A binder at this site on the DUF4878 domain-containing protein from unclassified Prevotella had two kinds of chemistry to meet. The largely helical surface set a patch of aromatic and aliphatic side chains beside a cluster of negatively charged glutamates.

Target sequence: MRNILFCAAFGLLAMGCSDKDPRDMAAEAAKAYYDSLMAGGYGFFVDGVYRSDSIPSSYRDQLVVNAKMYVYELKEEHNGVNDIRIVRSSADSVSKVTNVFLMLCFGDSVNEEIVVPMVEKDGKWLMK

Starting nanobody sequence: QVQLVESGGGLVQAGDSLRLSCAASGRTFSIDRMAWFRQAPGKEREFVAAIRWSSGRTYYADSVRGRFTISKDNAKNTVNLRMNSLKSEDTAIYYCAAQEAAGGGILGFIFAYVYWGQGTQVTVSS

Every structure here was computed, as was every gain, loss or tie in binding, and none was measured. Residues are numbered sequentially along each chain, not by an antibody scheme.

In the starting design, the nanobody's CDR3 loop lay across the target's hydrophobic patch around Phe45, while arginines from CDR1 and CDR2 faced the glutamates. Each mutant was built from and compared with the baseline, the best design up to that point.

Following the swap of glutamine 99 to leucine in CDR3, the complex showed impaired predicted binding. Gln99 had hydrogen-bonded to the target's Asn66, whereas leucine rested against the target's Met69. The new nonpolar contact apparently did not repay the lost bond, and glutamine stayed.

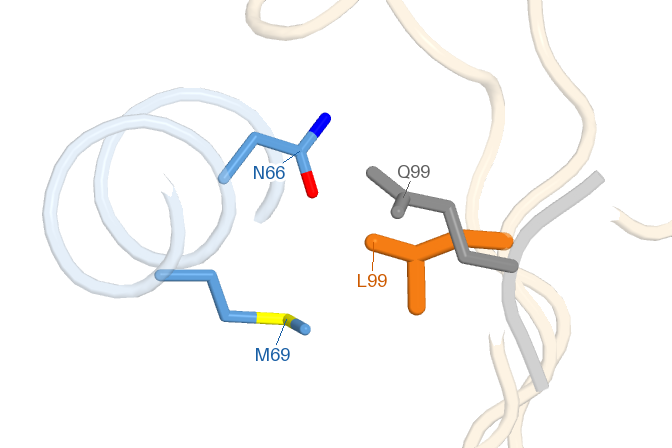
Glutamine 99 to leucine is shown with the old side chain in gray, the new one in orange, and target residues Asn66 and Met69 in blue. Each close-up shows one of several predicted models, with close polar atoms joined by dashes; the discussion ignores those that don't recur across predictions.

Once leucine 107 to valine and phenylalanine 111 to isoleucine were introduced together in CDR3, the binder was predicted to hold the target more loosely. Position 107 exchanged the target's Phe45 for Val49 and Met127. Position 111 kept target Leu63, lost Val49 and gained a backbone hydrogen bond to target Tyr59. This mutant could not assign the loss to either swap, and both were dropped.

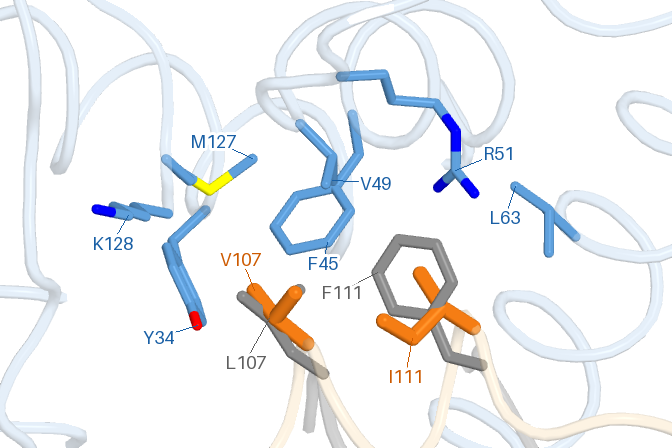
Phenylalanine 111 to isoleucine and leucine 107 to valine are shown near target Phe45, Val49, Leu63 and Met127.

Carrying tyrosine 59 to valine in CDR2, the binder was modelled to bind much like the baseline. Its tyrosine had lain against the target's Glu73, Glu76 and Glu77, hydrogen-bonding to the last. Valine gave up Glu77 but reached target Tyr72, which may have evened the exchange. The baseline kept tyrosine.

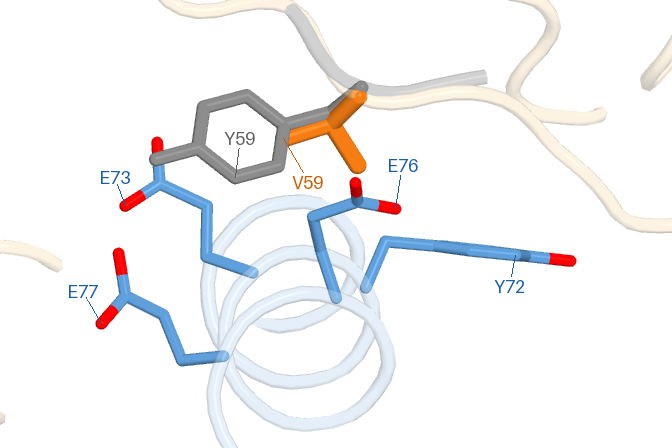
Tyrosine 59 to valine is shown with target Tyr72, Glu73, Glu76 and Glu77.

With isoleucine 110 to phenylalanine in place in CDR3, the binder was predicted to fall far below the baseline. Ile110 had nestled among the target's Phe45, Leu63 and Ala67 and made a backbone hydrogen bond to Asn66. The mutant could not be placed reliably on the target and was discarded. A rigid ring may have fitted that space poorly.

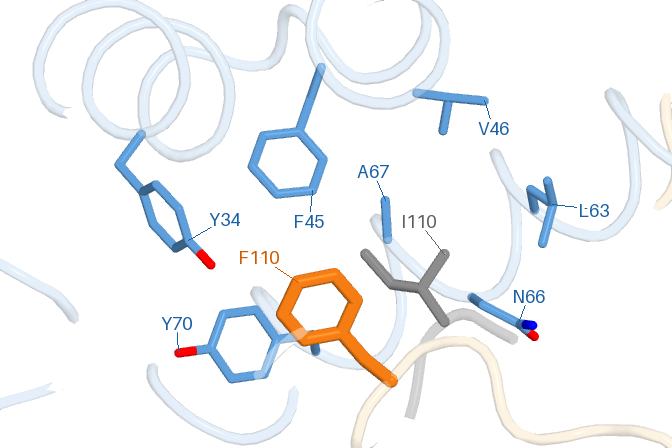
Isoleucine 110 to phenylalanine is shown among target Phe45, Leu63, Asn66 and Ala67.

When the binder acquired tyrosine 59 to arginine, the computed complex was much less stable. No dependable binding arrangement emerged, so tyrosine remained. A positive charge might have seemed suited to the three target glutamates that tyrosine touched. Given the tie with valine, however, this position probably depended more on packing by an uncharged side chain.

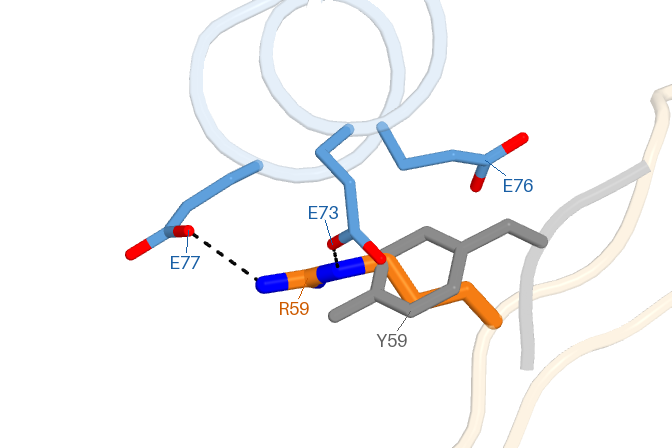
Tyrosine 59 to arginine is shown with target Glu73, Glu76 and Glu77.

The isoleucine 106 to tyrosine mutant underperformed the baseline in predicted binding. This CDR3 isoleucine had touched three target aromatics, Tyr34, Phe45 and Tyr70. A larger ring with a polar hydroxyl may have been hard to accommodate among them, though the mutant's placement was too uncertain to confirm that. Isoleucine was retained.

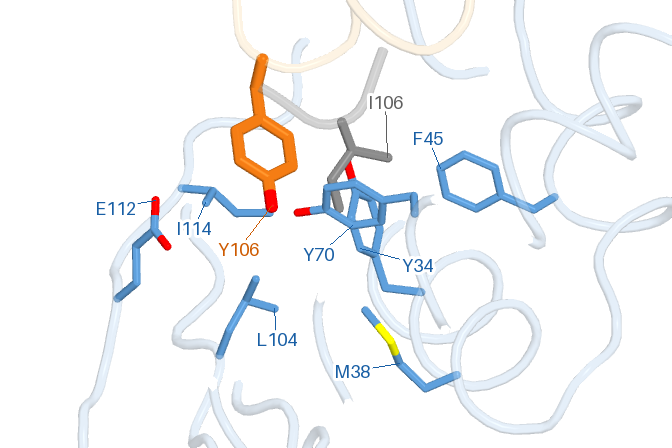
Isoleucine 106 to tyrosine, laid onto the earlier design's pose, is shown near target Tyr34, Phe45 and Tyr70.

Following alanine 112 to phenylalanine in CDR3, modelled binding was severely impaired. Ala112 had contributed a backbone hydrogen bond to the target's Asn66, and the rejected mutant gave no trustworthy structure for comparison. Phenylalanine offers the same backbone groups, so its bulk may have acted indirectly by disturbing the loop.

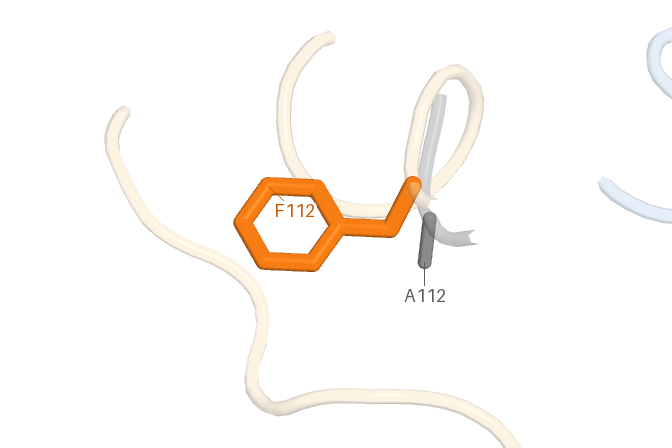
Alanine 112 to phenylalanine is shown with no target residue close enough to draw.

Once arginine 57 to isoleucine was introduced in CDR2, the binder was expected to bind more loosely. Arginine had hydrogen-bonded to the backbone of target Glu76 and leaned on Glu77, while isoleucine met target Tyr72 instead. Several other contacts disappeared, including the bond from the binder's Ala112 to target Asn66. The long, positive side chain seemed better suited to this acidic edge, and it stayed.

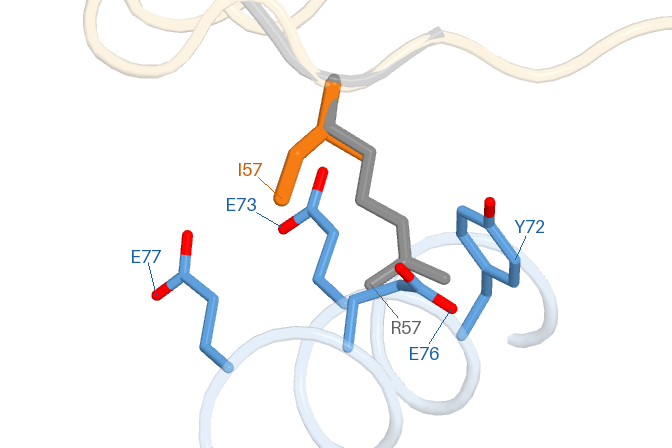
Arginine 57 to isoleucine, with the old binder laid onto the new pose, is shown beside target Tyr72, Glu73, Glu76 and Glu77.

Carrying leucine 107 to valine alone, the binder was predicted to bind worse than the baseline. Leucine had reached the target's Phe45, and the shorter valine may have fallen short, although this mutant had no reliable placement. The swap was set aside, having proved costly even without the earlier accompanying change at position 111.

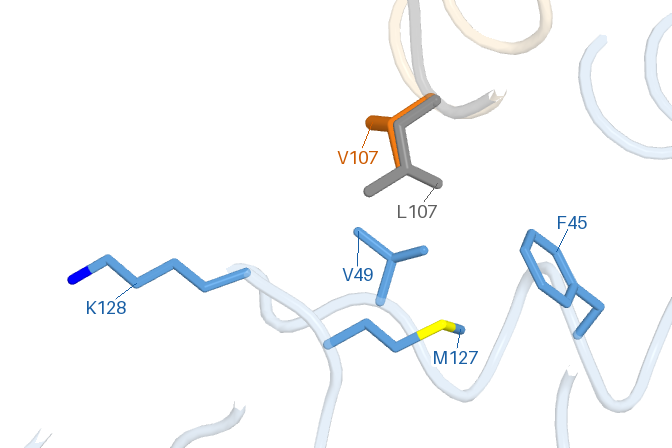
Leucine 107 to valine is shown with target Phe45, Val49, Met127 and Lys128.

With isoleucine 110 to tyrosine in place, the binder trailed the baseline by a wide margin in computed binding. No convincing arrangement replaced isoleucine's fit against target Phe45, Leu63 and Ala67. As with phenylalanine, the result suggested a space selective for shape, and isoleucine remained.

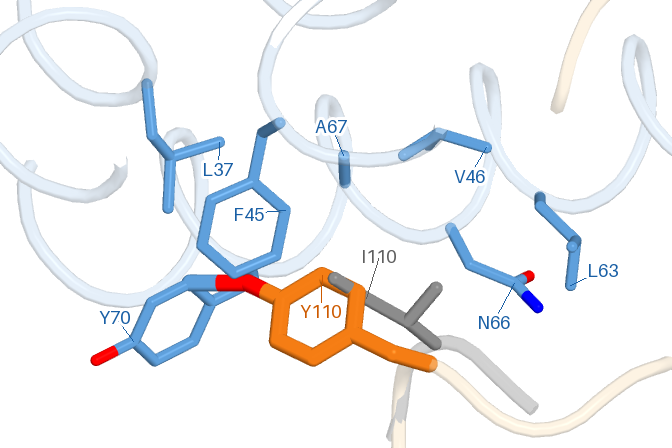
Isoleucine 110 to tyrosine is shown among target Leu37, Phe45, Leu63 and Ala67.

When the binder took on phenylalanine 109 to glycine in CDR3, the complex was predicted to be far less stable. The ring had spanned the target's Asn66, Met69, Tyr70 and Glu73, and the mutant's position on the target was unresolved. Glycine presumably both removed that broad contact and made the loop more flexible. Phenylalanine was kept.

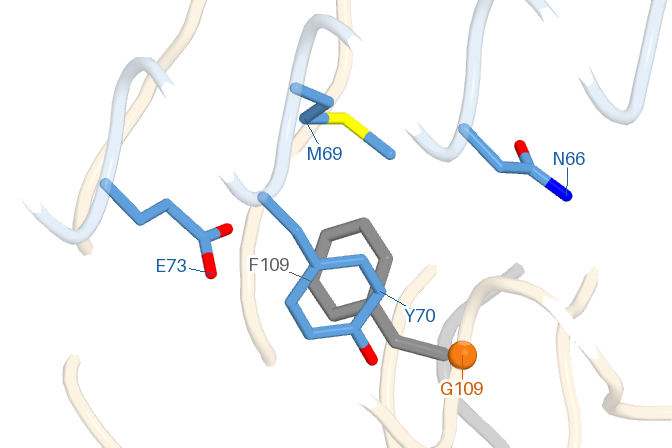
Phenylalanine 109 to glycine is shown with target Asn66, Met69, Tyr70 and Glu73.

The mutant combining glutamine 99 to asparagine with isoleucine 110 to valine greatly underperformed the baseline in predicted binding. Each swap removed one carbon, possibly shortening the reach to target Asn66 and underfilling the space beside target Phe45, respectively. Neither could be singled out, no credible complex emerged, and both were abandoned.

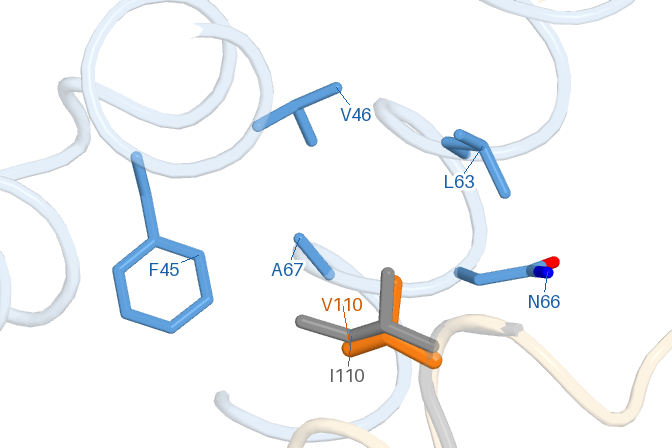
Isoleucine 110 to valine is shown near target Phe45, Leu63, Asn66 and Ala67.

Following isoleucine 106 to valine, predicted binding was essentially unchanged. Valine preserved the contacts with target Tyr34, Phe45 and Tyr70. Set beside the tyrosine result, this suggested that a compact, branched hydrophobic residue suited the position. The baseline still carried isoleucine.

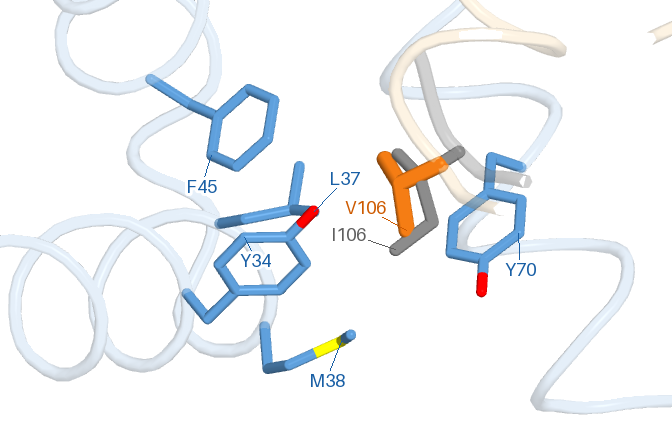
Isoleucine 106 to valine is shown near target Tyr34, Phe45 and Tyr70.

Once tyrosine 113 to arginine was introduced in CDR3, the binder was predicted to bind more tightly. Tyrosine had made no consistent contact with the target, and arginine only grazed the target's Gln62, so the contacts did not explain the gain. This mutant became the baseline.

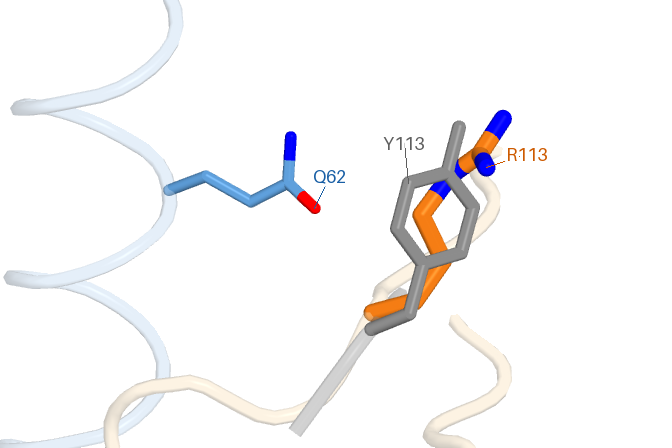
Tyrosine 113 to arginine is shown beside target Gln62.

Carrying leucine 107 to proline, the binder was modelled to bind worse than the new baseline. Proline lost target Phe45 without finding another lasting partner, and the binder's Phe109 lost touch with target Glu73. Like valine, proline probably lacked leucine's reach, and it may also have constrained the loop. It was not retained.

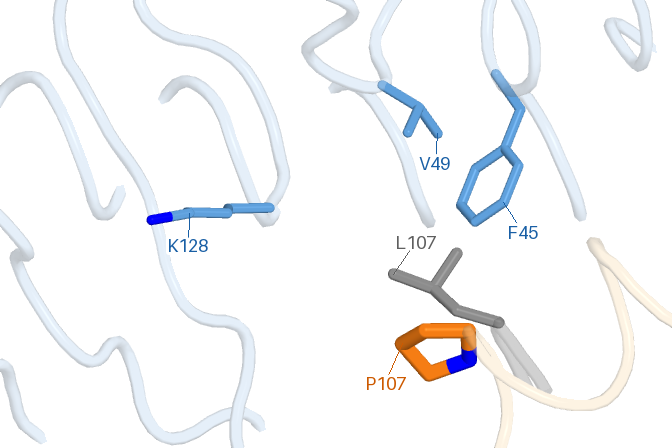
Leucine 107 to proline is shown with target Phe45, Val49 and Lys128.

With threonine 58 to alanine in place in CDR2, the binder was expected to outbind the baseline. Both residues merely brushed the target's Glu76, leaving no evident reason at the interface for the improvement. Ala58 joined Arg113 in the baseline.

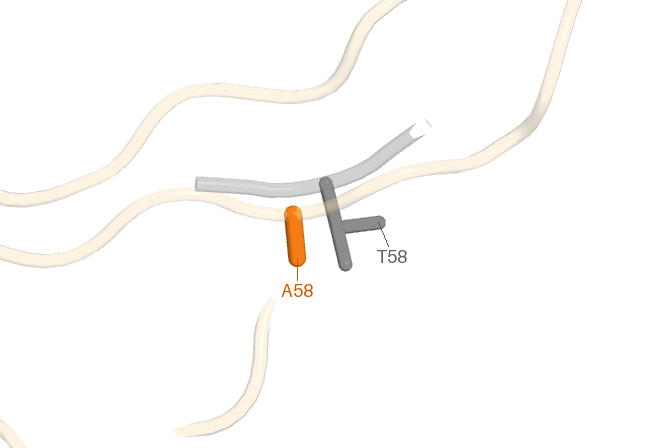
Threonine 58 to alanine is shown with no target residue near enough to appear.

When the binder acquired glycine 104 to proline and phenylalanine 111 to leucine, both in CDR3, the computed complex became more stable. Position 104 had no persistent target contact before or after, while position 111 kept target Leu63 and let go of Val49. Proline may have stiffened the loop, or leucine may have fitted more easily, but their effects were not separated. Both were carried forward.

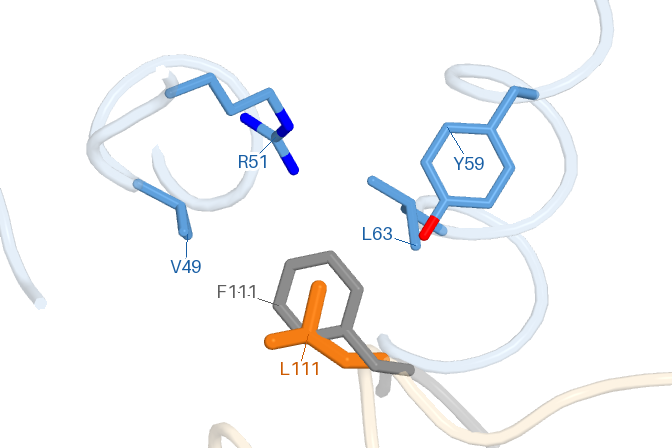
Phenylalanine 111 to leucine is shown with target Val49, Arg51, Tyr59 and Leu63.

The alanine 35 to arginine mutant, altered in CDR1, outperformed the baseline in predicted binding. Alanine had scarcely reached the target's Met69, whereas arginine lay against it and formed a salt bridge with target Glu73. Its hydrocarbon stem and charged tip plausibly suited this border between nonpolar and acidic surface. Contacts also shifted elsewhere: the binder's Ile106 and Ile110 gained target Ile114 and Leu37, respectively, while polar links to target Lys68 and Lys75 were lost. The swap was kept.

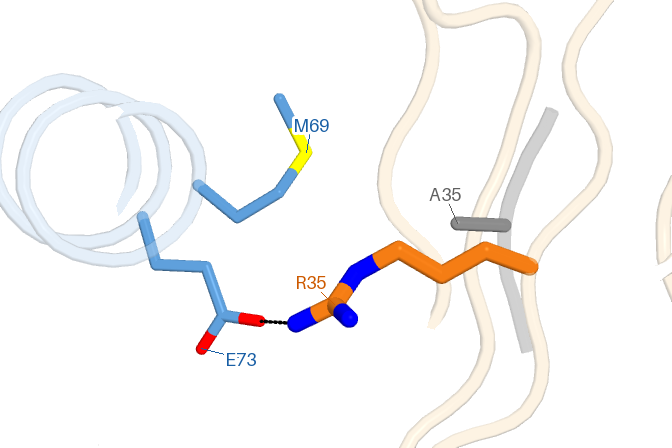
Alanine 35 to arginine is shown with target Met69 and Glu73.

The best design overall combined alanine 35 to arginine, threonine 58 to alanine, glycine 104 to proline, phenylalanine 111 to leucine and tyrosine 113 to arginine. It was predicted to bind far better than the starting nanobody, with a confidently modelled interface.

Final sequence: QVQLVESGGGLVQAGDSLRLSCAASGRTFSIDRMRWFRQAPGKEREFVAAIRWSSGRAYYADSVRGRFTISKDNAKNTVNLRMNSLKSEDTAIYYCAAQEAAGPGILGFILARVYWGQGTQVTVSS

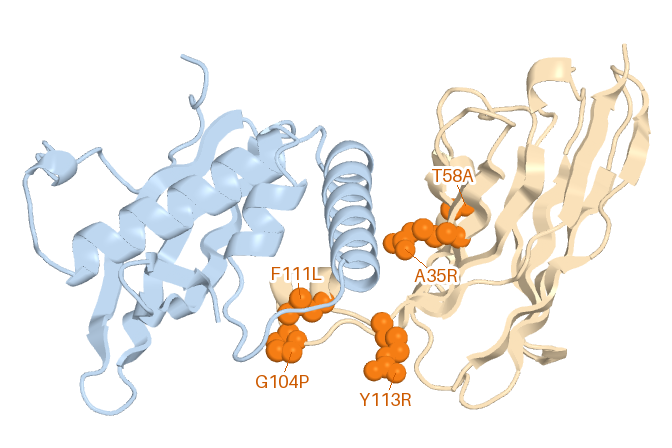
The whole final complex is shown with the target in pale blue, the binder in pale orange and the side chains that differ from the start as orange spheres.

Against the target's hydrophobic patch, the predictions favored a CDR3 with closely fitted side chains: isoleucine or valine at binder position 106, leucine at 107, phenylalanine at 109 and isoleucine at 110. Backbone hydrogen bonds from the binder's Ile110 and Ala112 to target Asn66 were present in both the starting and final designs. Glutamine was preferred to leucine at 99, although its hydrogen bond was not among the final contacts.

Toward the target's glutamates, the favored binder added Arg35 to the salt bridges from its Arg33, Arg52 and Arg65, three residues that were never varied. It also kept arginine at 57 and an uncharged packing residue at 59. The predictions further supported Ala58, Arg113 and the pairing of Pro104 with Leu111, for reasons the contacts left open. They argued against aromatic replacements at 106, 110 or 112, shorter side chains at 107, removing the ring at 109, and placing arginine at 59 simply because acidic residues lay nearby.